# Side-chain recognition between a minibinder and GreA

The target is transcription elongation factor GreA from Chloroflexota.

Target sequence: MSEKVVQLTADGKKRLEAELHELITDKRQEVAERIQQAKAFGDISESGEYEDAKNEQAWVEGRIRELEQTLSHAQVIASNGNGDRSIVQLGATVTLVDESGEKEIYLLVSSPEANSRENRISDQSPIGAAVMGKRKGDKVAVSAPAGTIQFTIIGIE

Starting minibinder sequence: SRAELDREALRRIERLNHAALFLGATPDKFTPEEQAVFDRFAAETRAARSKREMDAVARKLERPLERIFERFRAQ

Predicted starting complex, target first:
Amino acid sequence: MSEKVVQLTADGKKRLEAELHELITDKRQEVAERIQQAKAFGDISESGEYEDAKNEQAWVEGRIRELEQTLSHAQVIASNGNGDRSIVQLGATVTLVDESGEKEIYLLVSSPEANSRENRISDQSPIGAAVMGKRKGDKVAVSAPAGTIQFTIIGIE
Amino acid sequence: SRAELDREALRRIERLNHAALFLGATPDKFTPEEQAVFDRFAAETRAARSKREMDAVARKLERPLERIFERFRAQ
């Protein structure tokens, strides 16, 4: 059992509830069907399709447990101080540009809401932590494995 | 030109860094052996004399890098 409270924005909680609903009502069954089909055709000997389905099942079931635990201990907090877009806070969308001129757009969320495929980064991640509390125009340096990346915050929404 | 190769090397190194940061794979969490893989990627990519050589660096280090990333994906 989780022993700590998880702070979420109201939108964040709704997003996690929707993800949990989709996992329970749709994904769990879809993965179970994939596994049954792989077993019925003996795909275990063909390639990694059975292994892929089993890996997805483990992920789905693990994610469901994580979301249930998170939501059972969630405490909804106020975010975005009623239109204060002068600083980066949970729920903010930040636009960053690096030294190469590449722009990146991230939604800053709590760790349970993070999803790299949807550009939602945790406020505990290196980039998220570096931009939290900063203002438009601020420069932040993020230590990365192959060198430091310098970002400029060019937008907060 | 050399300037064009330098820009391409930077792009490849920054793409690797962005991928690592998304996973929370930061230098303070690496063994020295893991850090050396990133150091080699950066050094050899910068030293490459063509995009083909940069591709060869990426292929050579693909498996070591993936093993590192797998460790962080499991968290």
């Amino acid at each position: 059992m989780s022993e700590k409270v998880v702070q979420l924005t109201a939108d964040g909680k709704k997003r996690l509830e929707a993800e949990l609903h989709e996992l329970i009502t749709d994904k769990r069954q879809e993965v179970a069907e994939r596994i049954q089909q792989a077993k019925a055709f003996g795909d275990i000997s063909e390639s990694g399709e059975y292994e892929d389905a089993k890996n997805e099942q483990a992920w789905v079931e693990g994610r469901i447990r994580e979301l249930e635990q998170t939501l059972s201990h969630a405490q909804v907090i106020a975010s975005n101080g009623n239109g204060d877009r002068s600083i980066v806070q949970l729920g903010a969308t930040v636009t960053l540009v690096d030294e190469s001129g590449e722009k990146e757009i991230y939604l800053l969320v709590s760790s349970p809401e993070a999803n790299s495929r949807e550009n939602r980064i945790s406020d505990q991640s290196p980039i998220g932590a570096a931009v939290m509390g900063k203002r438009k125009g601020d420069k932040v340096a993020v230590s990365a494995p192959a060198g430091t990346i310098q970002f400029t915050i060019i937008g907060i929404e | 030109s050399r300037a064009e190769l330098d820009r391409e090397a930077l792009r490849r190194i920054e793409r690797l860094n962005h991928a690592a940061l998304f996973l929370g794979a930061t230098p303070d969490k690496f063994t020295p052996e893991e850090q050396a893989v990133f150091d080699r990627f950066a050094a050899e990519t910068r030293a490459a004399r063509s995009k083909r050589e940069m591709d060869a660096v990426a292929r050579k280090l693909e498996r070591p890098l993936e093993r590192i990333f797998e460790r962080f994906r499991a968290q």

Every structure and every effect on binding described here is a computational prediction, not a measurement.

## The target's P145 loop and the binder around it

The first candidate carries A20L, which enlarges an alanine in the binder's first helix that rests against target P145. It underperforms the starting design in silico, so that design remains the current lead. The leucine variant cannot be placed reliably on the target. A plausible reading is that the space beside the proline fits a methyl group but little more.

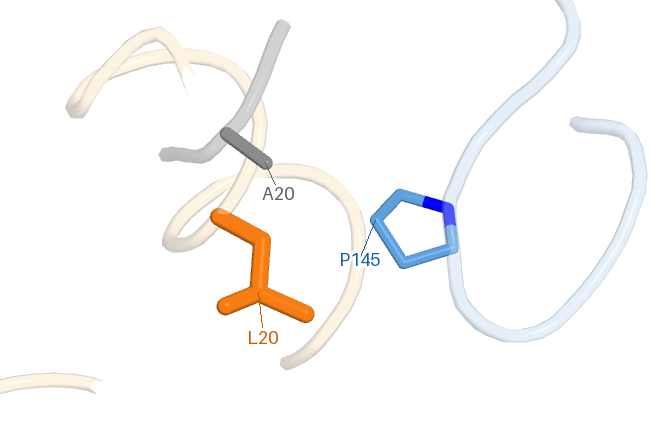
Close-up of A20L and target P145, with the old side chain in gray, the new one in orange and the target in blue. Throughout, dashed lines are the polar contacts of just the one model drawn; the description keeps to bonds found in a majority of the models.

A25T adds a hydroxyl and a branch to a binder loop residue that only grazes target P145. In silico, the candidate performs on a par with the current lead, and the mutation is not kept. The threonine brushes target P126 instead, while binder P27 trades its contact with target P145 for one with S143. These small rearrangements appear to be an even exchange.

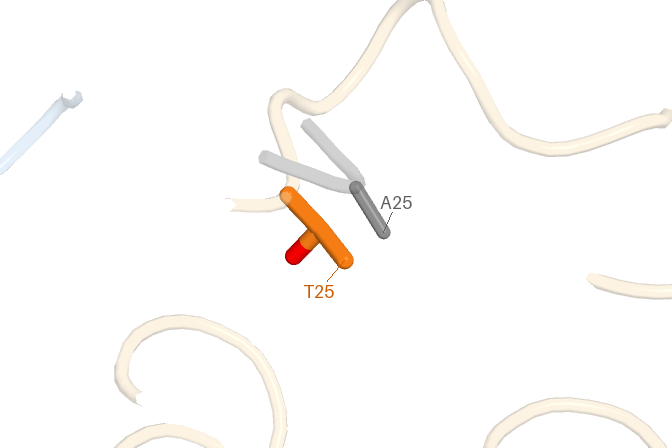
Close-up of A25T, with no target residue near enough to be drawn.

In the binder's second helix, R46F puts an aromatic ring in place of an arginine that just reaches target A146. This candidate underperforms in silico and is set aside. It yields no dependable model of the complex, and the arginine's marginal contact does not explain the loss.

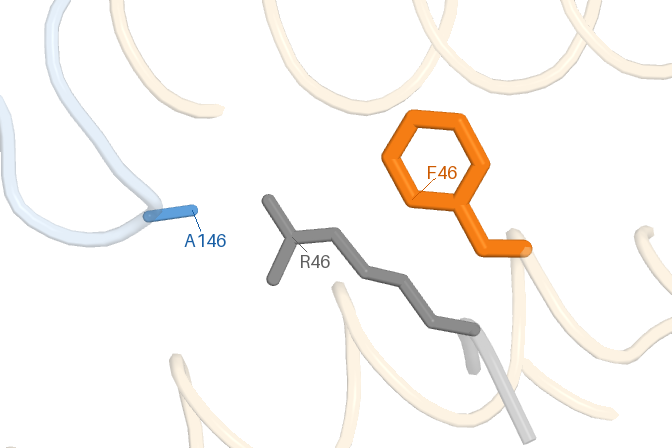
Close-up of R46F beside target A146.

Binder P27, in the loop after the first helix, lies against target A144 and P145, and P27R makes it long, flexible and charged. The current lead outperforms this candidate in silico. Where the arginine would sit is uncertain, but proline probably serves both to stiffen the binder loop and to offer a compact nonpolar surface to an uncharged stretch of the target.

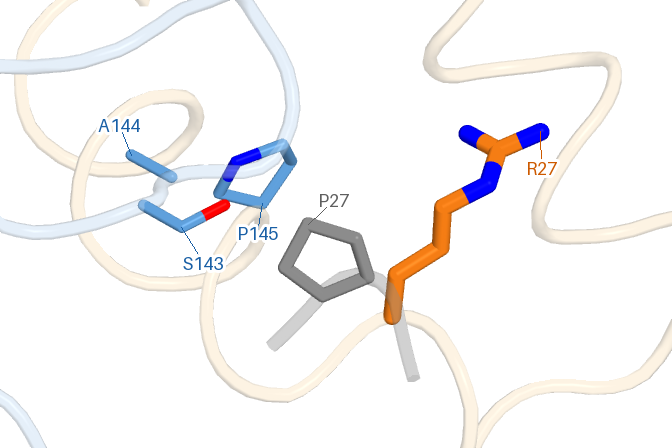
Close-up of P27R, with the variant laid onto the earlier design's pose near target S143, A144 and P145.

E4R reverses a charge near the start of the binder's first helix, where the glutamate has no lasting contact with the target. Computed performance is essentially unchanged, and the current lead stands. The arginine finds no steady partner either, which suggests that the position is too far from the interface for its charge to matter.

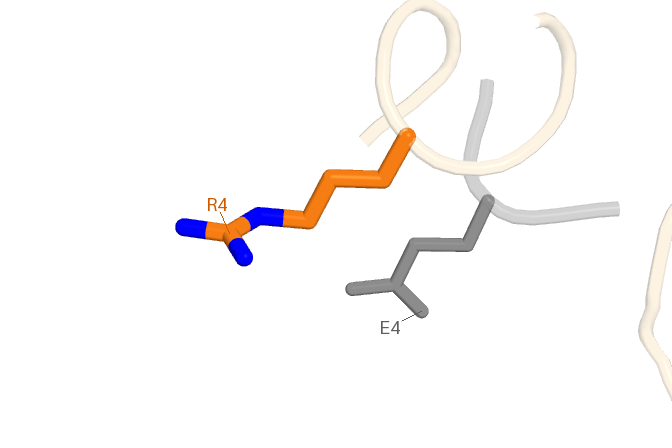
Close-up of E4R, with no target residue within drawing range.

F38A removes a phenyl ring from the binder's second helix, where it leans on target P145. The candidate roughly matches the current lead in silico and is not adopted. Alanine still touches target P145, and binder P27 adds a contact with target S143. The ring therefore seems dispensable, even though it lies in the interface.

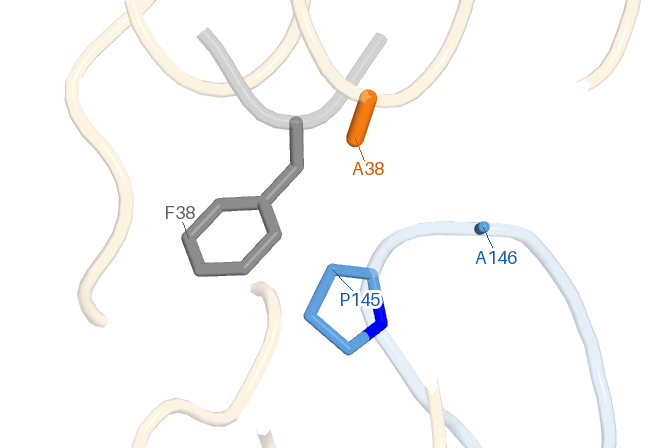
Close-up of F38A with target P145 and A146.

Back in the first helix, binder I13 sits against target A146, and I13F exchanges its branched side chain for an aromatic one. In silico the mutation underperforms, so isoleucine stays. No trustworthy binding arrangement emerges for the variant. Since both residues are hydrophobic, shape is the likelier cause: a broad, rigid ring may not fit where the helix meets the target loop.

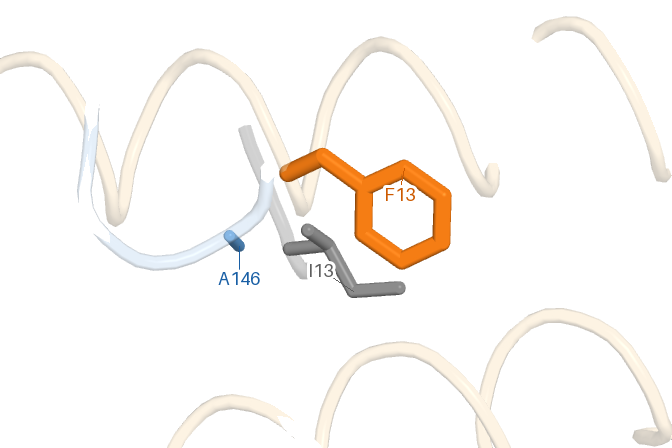
Close-up of I13F next to target A146.

Q35I replaces a glutamine in the binder's second helix that forms a hydrogen bond with the backbone of target P145. The candidate comes out about level with the current lead in silico and is not carried forward. An isoleucine side chain cannot make that bond, which hints that the bond contributes little. The inference is weak, however, because the variant's position on the target is uncertain.

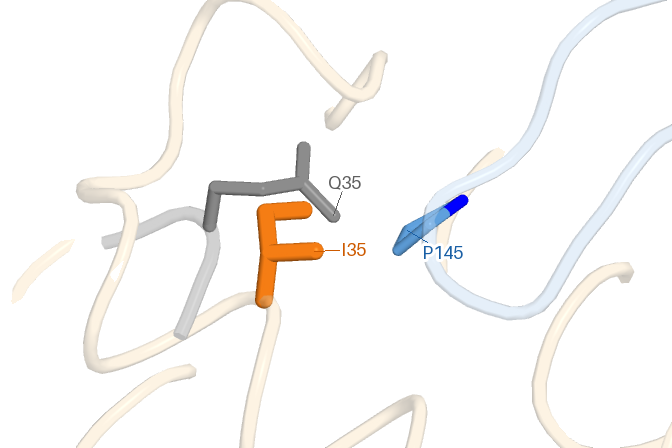
Close-up of Q35I with target P145.

Binder N17, in the first helix, nestles among target A144, A146 and I149 and is hydrogen-bonded to the backbone of A146. N17L substitutes a nonpolar side chain of similar size. It underperforms the current lead in silico and is dropped. The new complex is too uncertain to inspect, but leucine may leave a target backbone group covered and without a partner. Even among hydrophobic side chains, an exposed loop backbone can call for a polar contact.

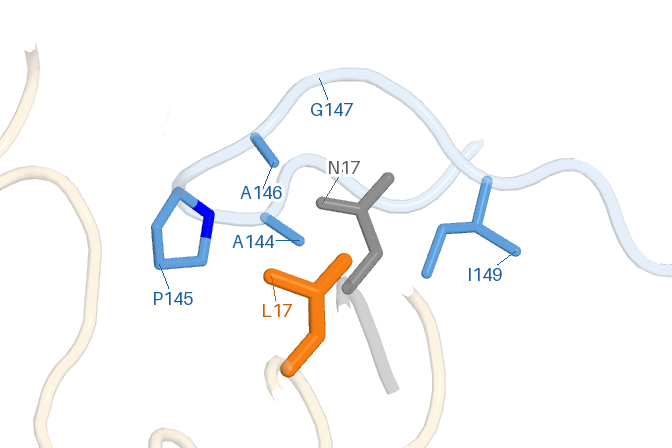
Close-up of N17L among target A144, P145, A146, G147 and I149.

## The acidic patch around target D98

H18K changes a histidine in the binder's first helix that rests on target F151. In silico, this candidate outperforms the current lead by a wide margin and takes its place. The lysine keeps the F151 contact, lies along target E104 and forms salt bridges with target D98, E102 and E104. Elsewhere, binder R11 gains a salt bridge to target E102, and binder E14 now touches target I149.

Charge and reach are the likely reasons. Histidine is mostly uncharged near neutral pH, whereas lysine can lay its hydrocarbon stem against an aromatic ring and still deliver a positive charge to the carboxylates on the target's strands.

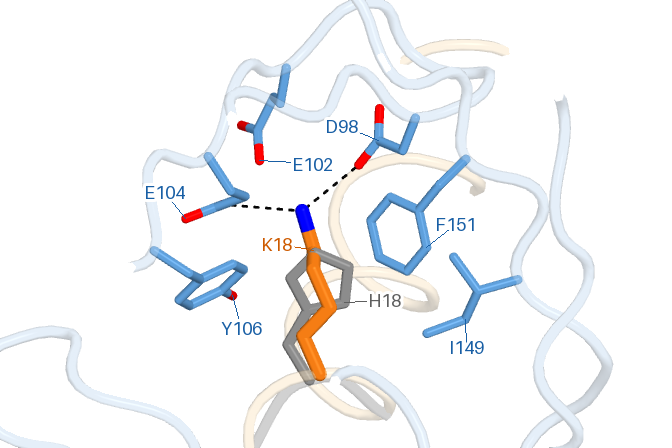
Close-up of H18K with target D98, E102, E104, Y106, I149 and F151.

With K18 in place, R7T shortens a binder arginine earlier in the same helix that makes only glancing contact with target S100. The prediction shows no appreciable change, and arginine is retained. Threonine skims S100 just as lightly, so neither length nor positive charge appears important at this edge.

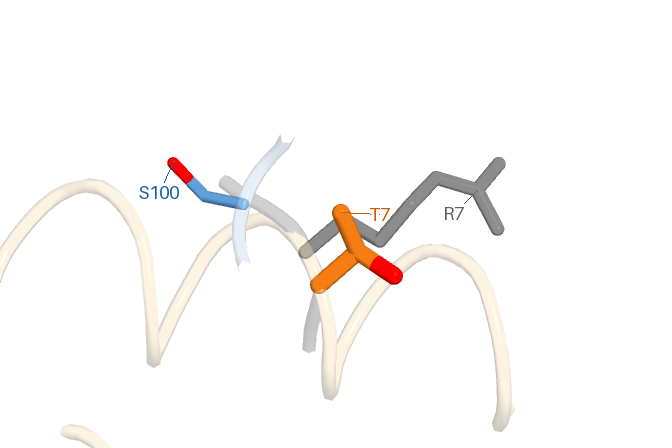
Close-up of R7T near target S100.

Binder E14 touches target D98 and I149 and forms hydrogen bonds with the side chain and backbone of target S100, but its negative charge lies close to target D98 and E99. E14P puts an uncharged proline at this first-helix position. The candidate underperforms in silico, leaving the current lead in place. Proline scarcely reaches D98 and I149, and binder K18 loses its salt bridge to target E102. Any relief from repulsion is probably outweighed by the absence of replacement hydrogen bonds and by proline's tendency to distort a helix.

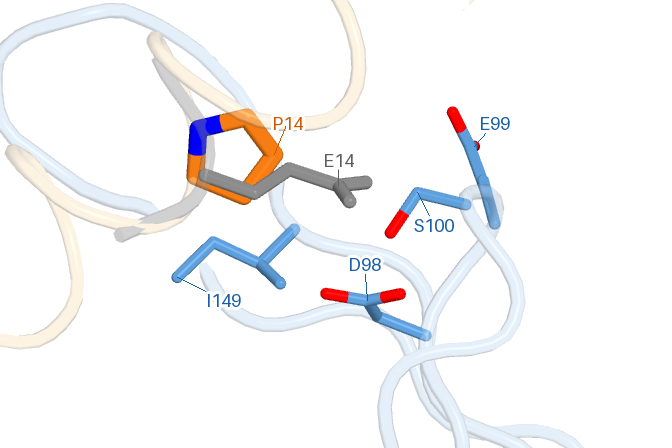
Close-up of E14P with target D98, E99, S100 and I149.

## The target's strands along the first helix

Near the end of the first helix, binder F22 lies against target Y106, S116 and I121. F22M swaps its ring for a flexible, sulfur-containing chain. The methionine candidate outperforms the current lead in silico and succeeds it. It touches the same target residues, so the contacts alone do not explain the gain. Methionine may simply conform to this largely nonpolar surface more easily than a rigid ring does.

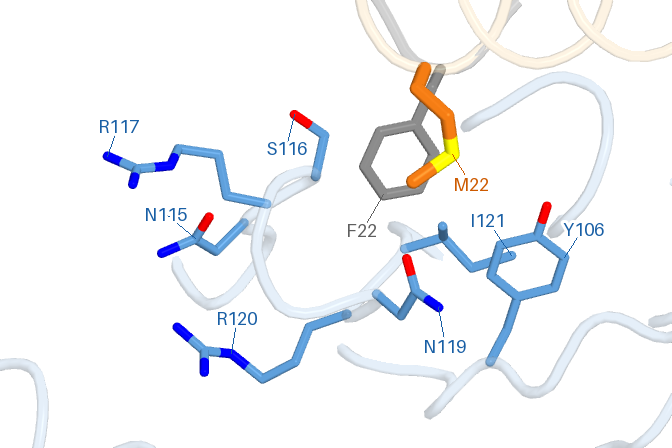
Close-up of F22M with surrounding target residues, including Y106, S116 and I121.

E14N is made in the binder carrying K18 and M22. Here the binder's glutamate still touches target D98 and bonds to target S100, with its charge close to those of D98 and E99. This candidate outperforms the current lead in silico, and N14 is carried forward. Asparagine gives up the S100 hydrogen bonds for new ones to target D98 and E99, and it fits against target D98 and I149. Binder K18 also settles against D98.

Both proline and asparagine remove the charge and lose the S100 bonds, so neither change alone accounts for their opposite outcomes. The likely difference is that asparagine turns the repelling acidic neighbors into hydrogen-bond partners while keeping a backbone that can continue the helix.

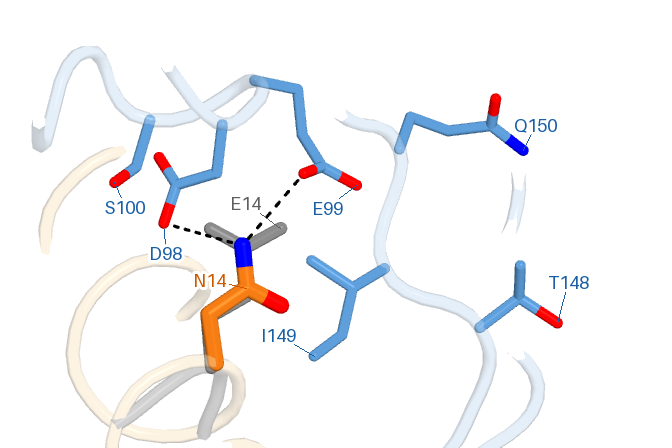
Close-up of E14N with target D98, E99, S100, T148, I149 and Q150.

## The binder loop beside target P126

G24D introduces an acidic side chain at a binder loop glycine that has no consistent contact with the target. Candidate and current lead perform much alike in silico, so glycine stays. The aspartate only brushes target P126 and presumably remains mostly in solvent, where its charge costs little and adds little.

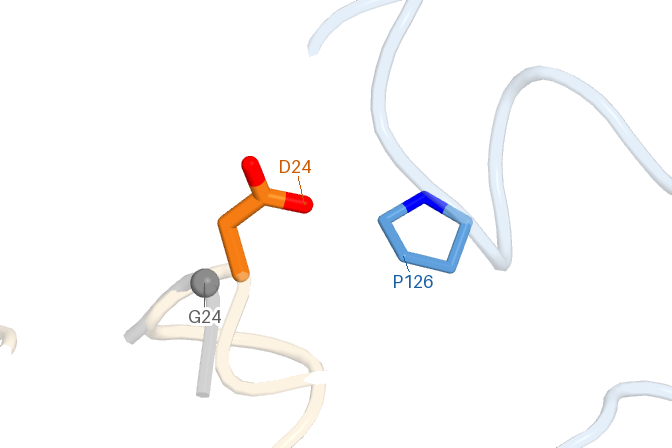
Close-up of G24D near target P126.

In the same loop, T26Y places a large aromatic residue where binder T26 lightly touches target P126. The candidate underperforms severely in silico and is discarded. The binder shifts on the target, with the tyrosine lying against target A114 and forming a hydrogen bond to the backbone of target R120. Binder L21 gains contact with target V142, and binder F41 and A42 with target P145. Meanwhile, binder L10 parts from target E99, and binder R11 loses both its packing and its salt bridge with target E102. The bulky ring seems to draw the binder into a less favorable orientation, for which the new contacts do not compensate.

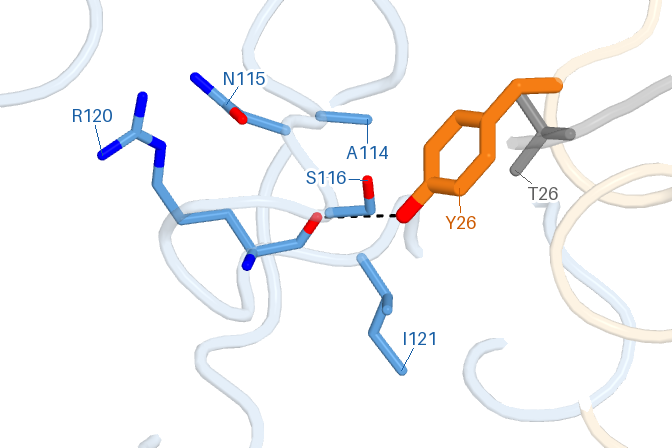
Close-up of T26Y, with the old binder laid onto the new pose near target A114, N115, S116, R120 and I121.

## The rim at target E102 and the binder's outer surface

Binder R11, in the first helix, lies against target E102 and forms a salt bridge with it. R11V substitutes a short, nonpolar side chain. In silico the candidate holds about even with the current lead, which is retained. Valine still touches E102 but cannot pair with its charge, and binder N14 loses its packing against target D98. The salt bridge thus appears expendable, perhaps because binder R15 also pairs with E102 in the current lead.

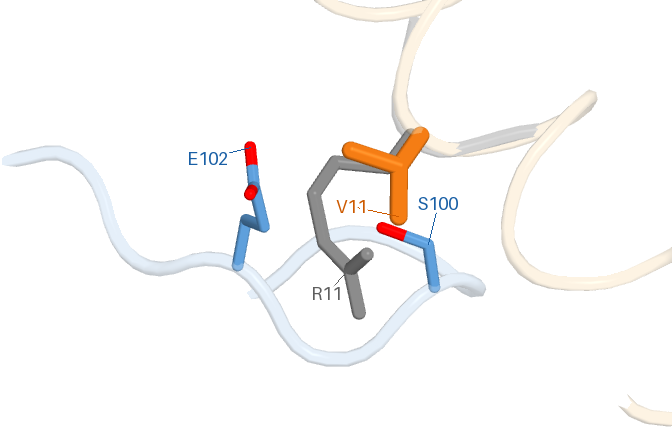
Close-up of R11V with target S100 and E102.

K51E reverses the charge of a lysine in the binder's third helix that makes no persistent contact with GreA. The mutation makes little difference in silico and is not kept. Glutamate likewise has no steady target partner, as expected of a position outside the interface.

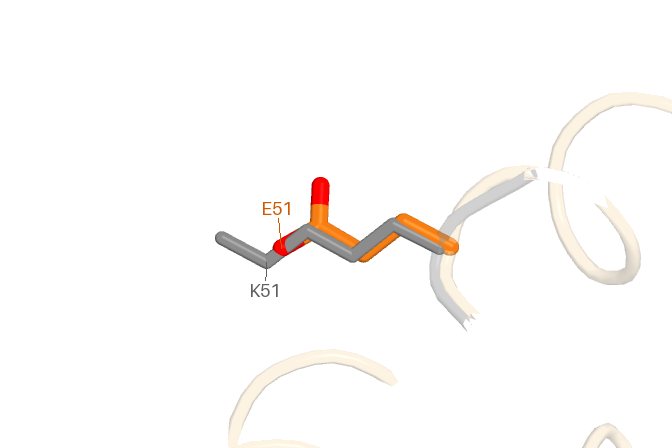
Close-up of K51E, with no target residue close enough to be shown.

## The interface as a whole

The best design of the series carries E14N+H18K+F22M. It far outperforms the starting design in silico, and its interface is predicted with confidence.

Final minibinder sequence: SRAELDREALRRINRLNKAALMLGATPDKFTPEEQAVFDRFAAETRAARSKREMDAVARKLERPLERIFERFRAQ

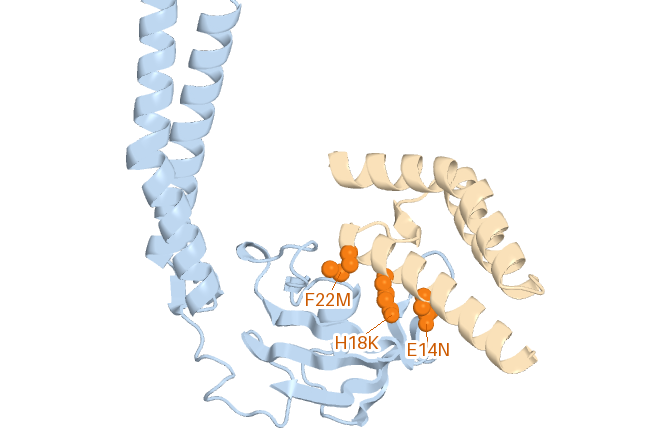
The whole final complex, with the target in pale blue, the binder in pale orange and the side chains that differ from the start as orange spheres.

The predictions favor a binder whose first helix matches each part of the GreA surface in turn. Opposite the target's acidic D98, E102 and E104, they favor a long, positive side chain at binder position 18, where lysine gives the largest computed gain. Binder position 14 is best served by a neutral hydrogen-bonding residue such as asparagine. At the end of the helix, flexible methionine is preferred to phenylalanine at position 22, against target Y106 and I121. The neighboring binder L21 covers target P126, I127 and A144, although no candidate tests its importance.

Around the target's P145 loop, the predictions favor keeping a close fit: isoleucine at binder position 13, a backbone-binding asparagine at 17, a small alanine at 20 and proline at 27. Binder positions 4, 7, 11, 24, 25, 38 and 51 tolerate the substitutions tried, as does 35 with less certainty, so a modelled contact is not always a necessary one.

The features to avoid, by the same predictions, are negative charge or proline at binder position 14, loss of the amide at 17, and added bulk at 13, 20 or 27. Phenylalanine at 46 is also disfavored, for reasons that remain unclear, and a large aromatic residue at 26, which shifts the modelled binder on its target, is disfavored most of all.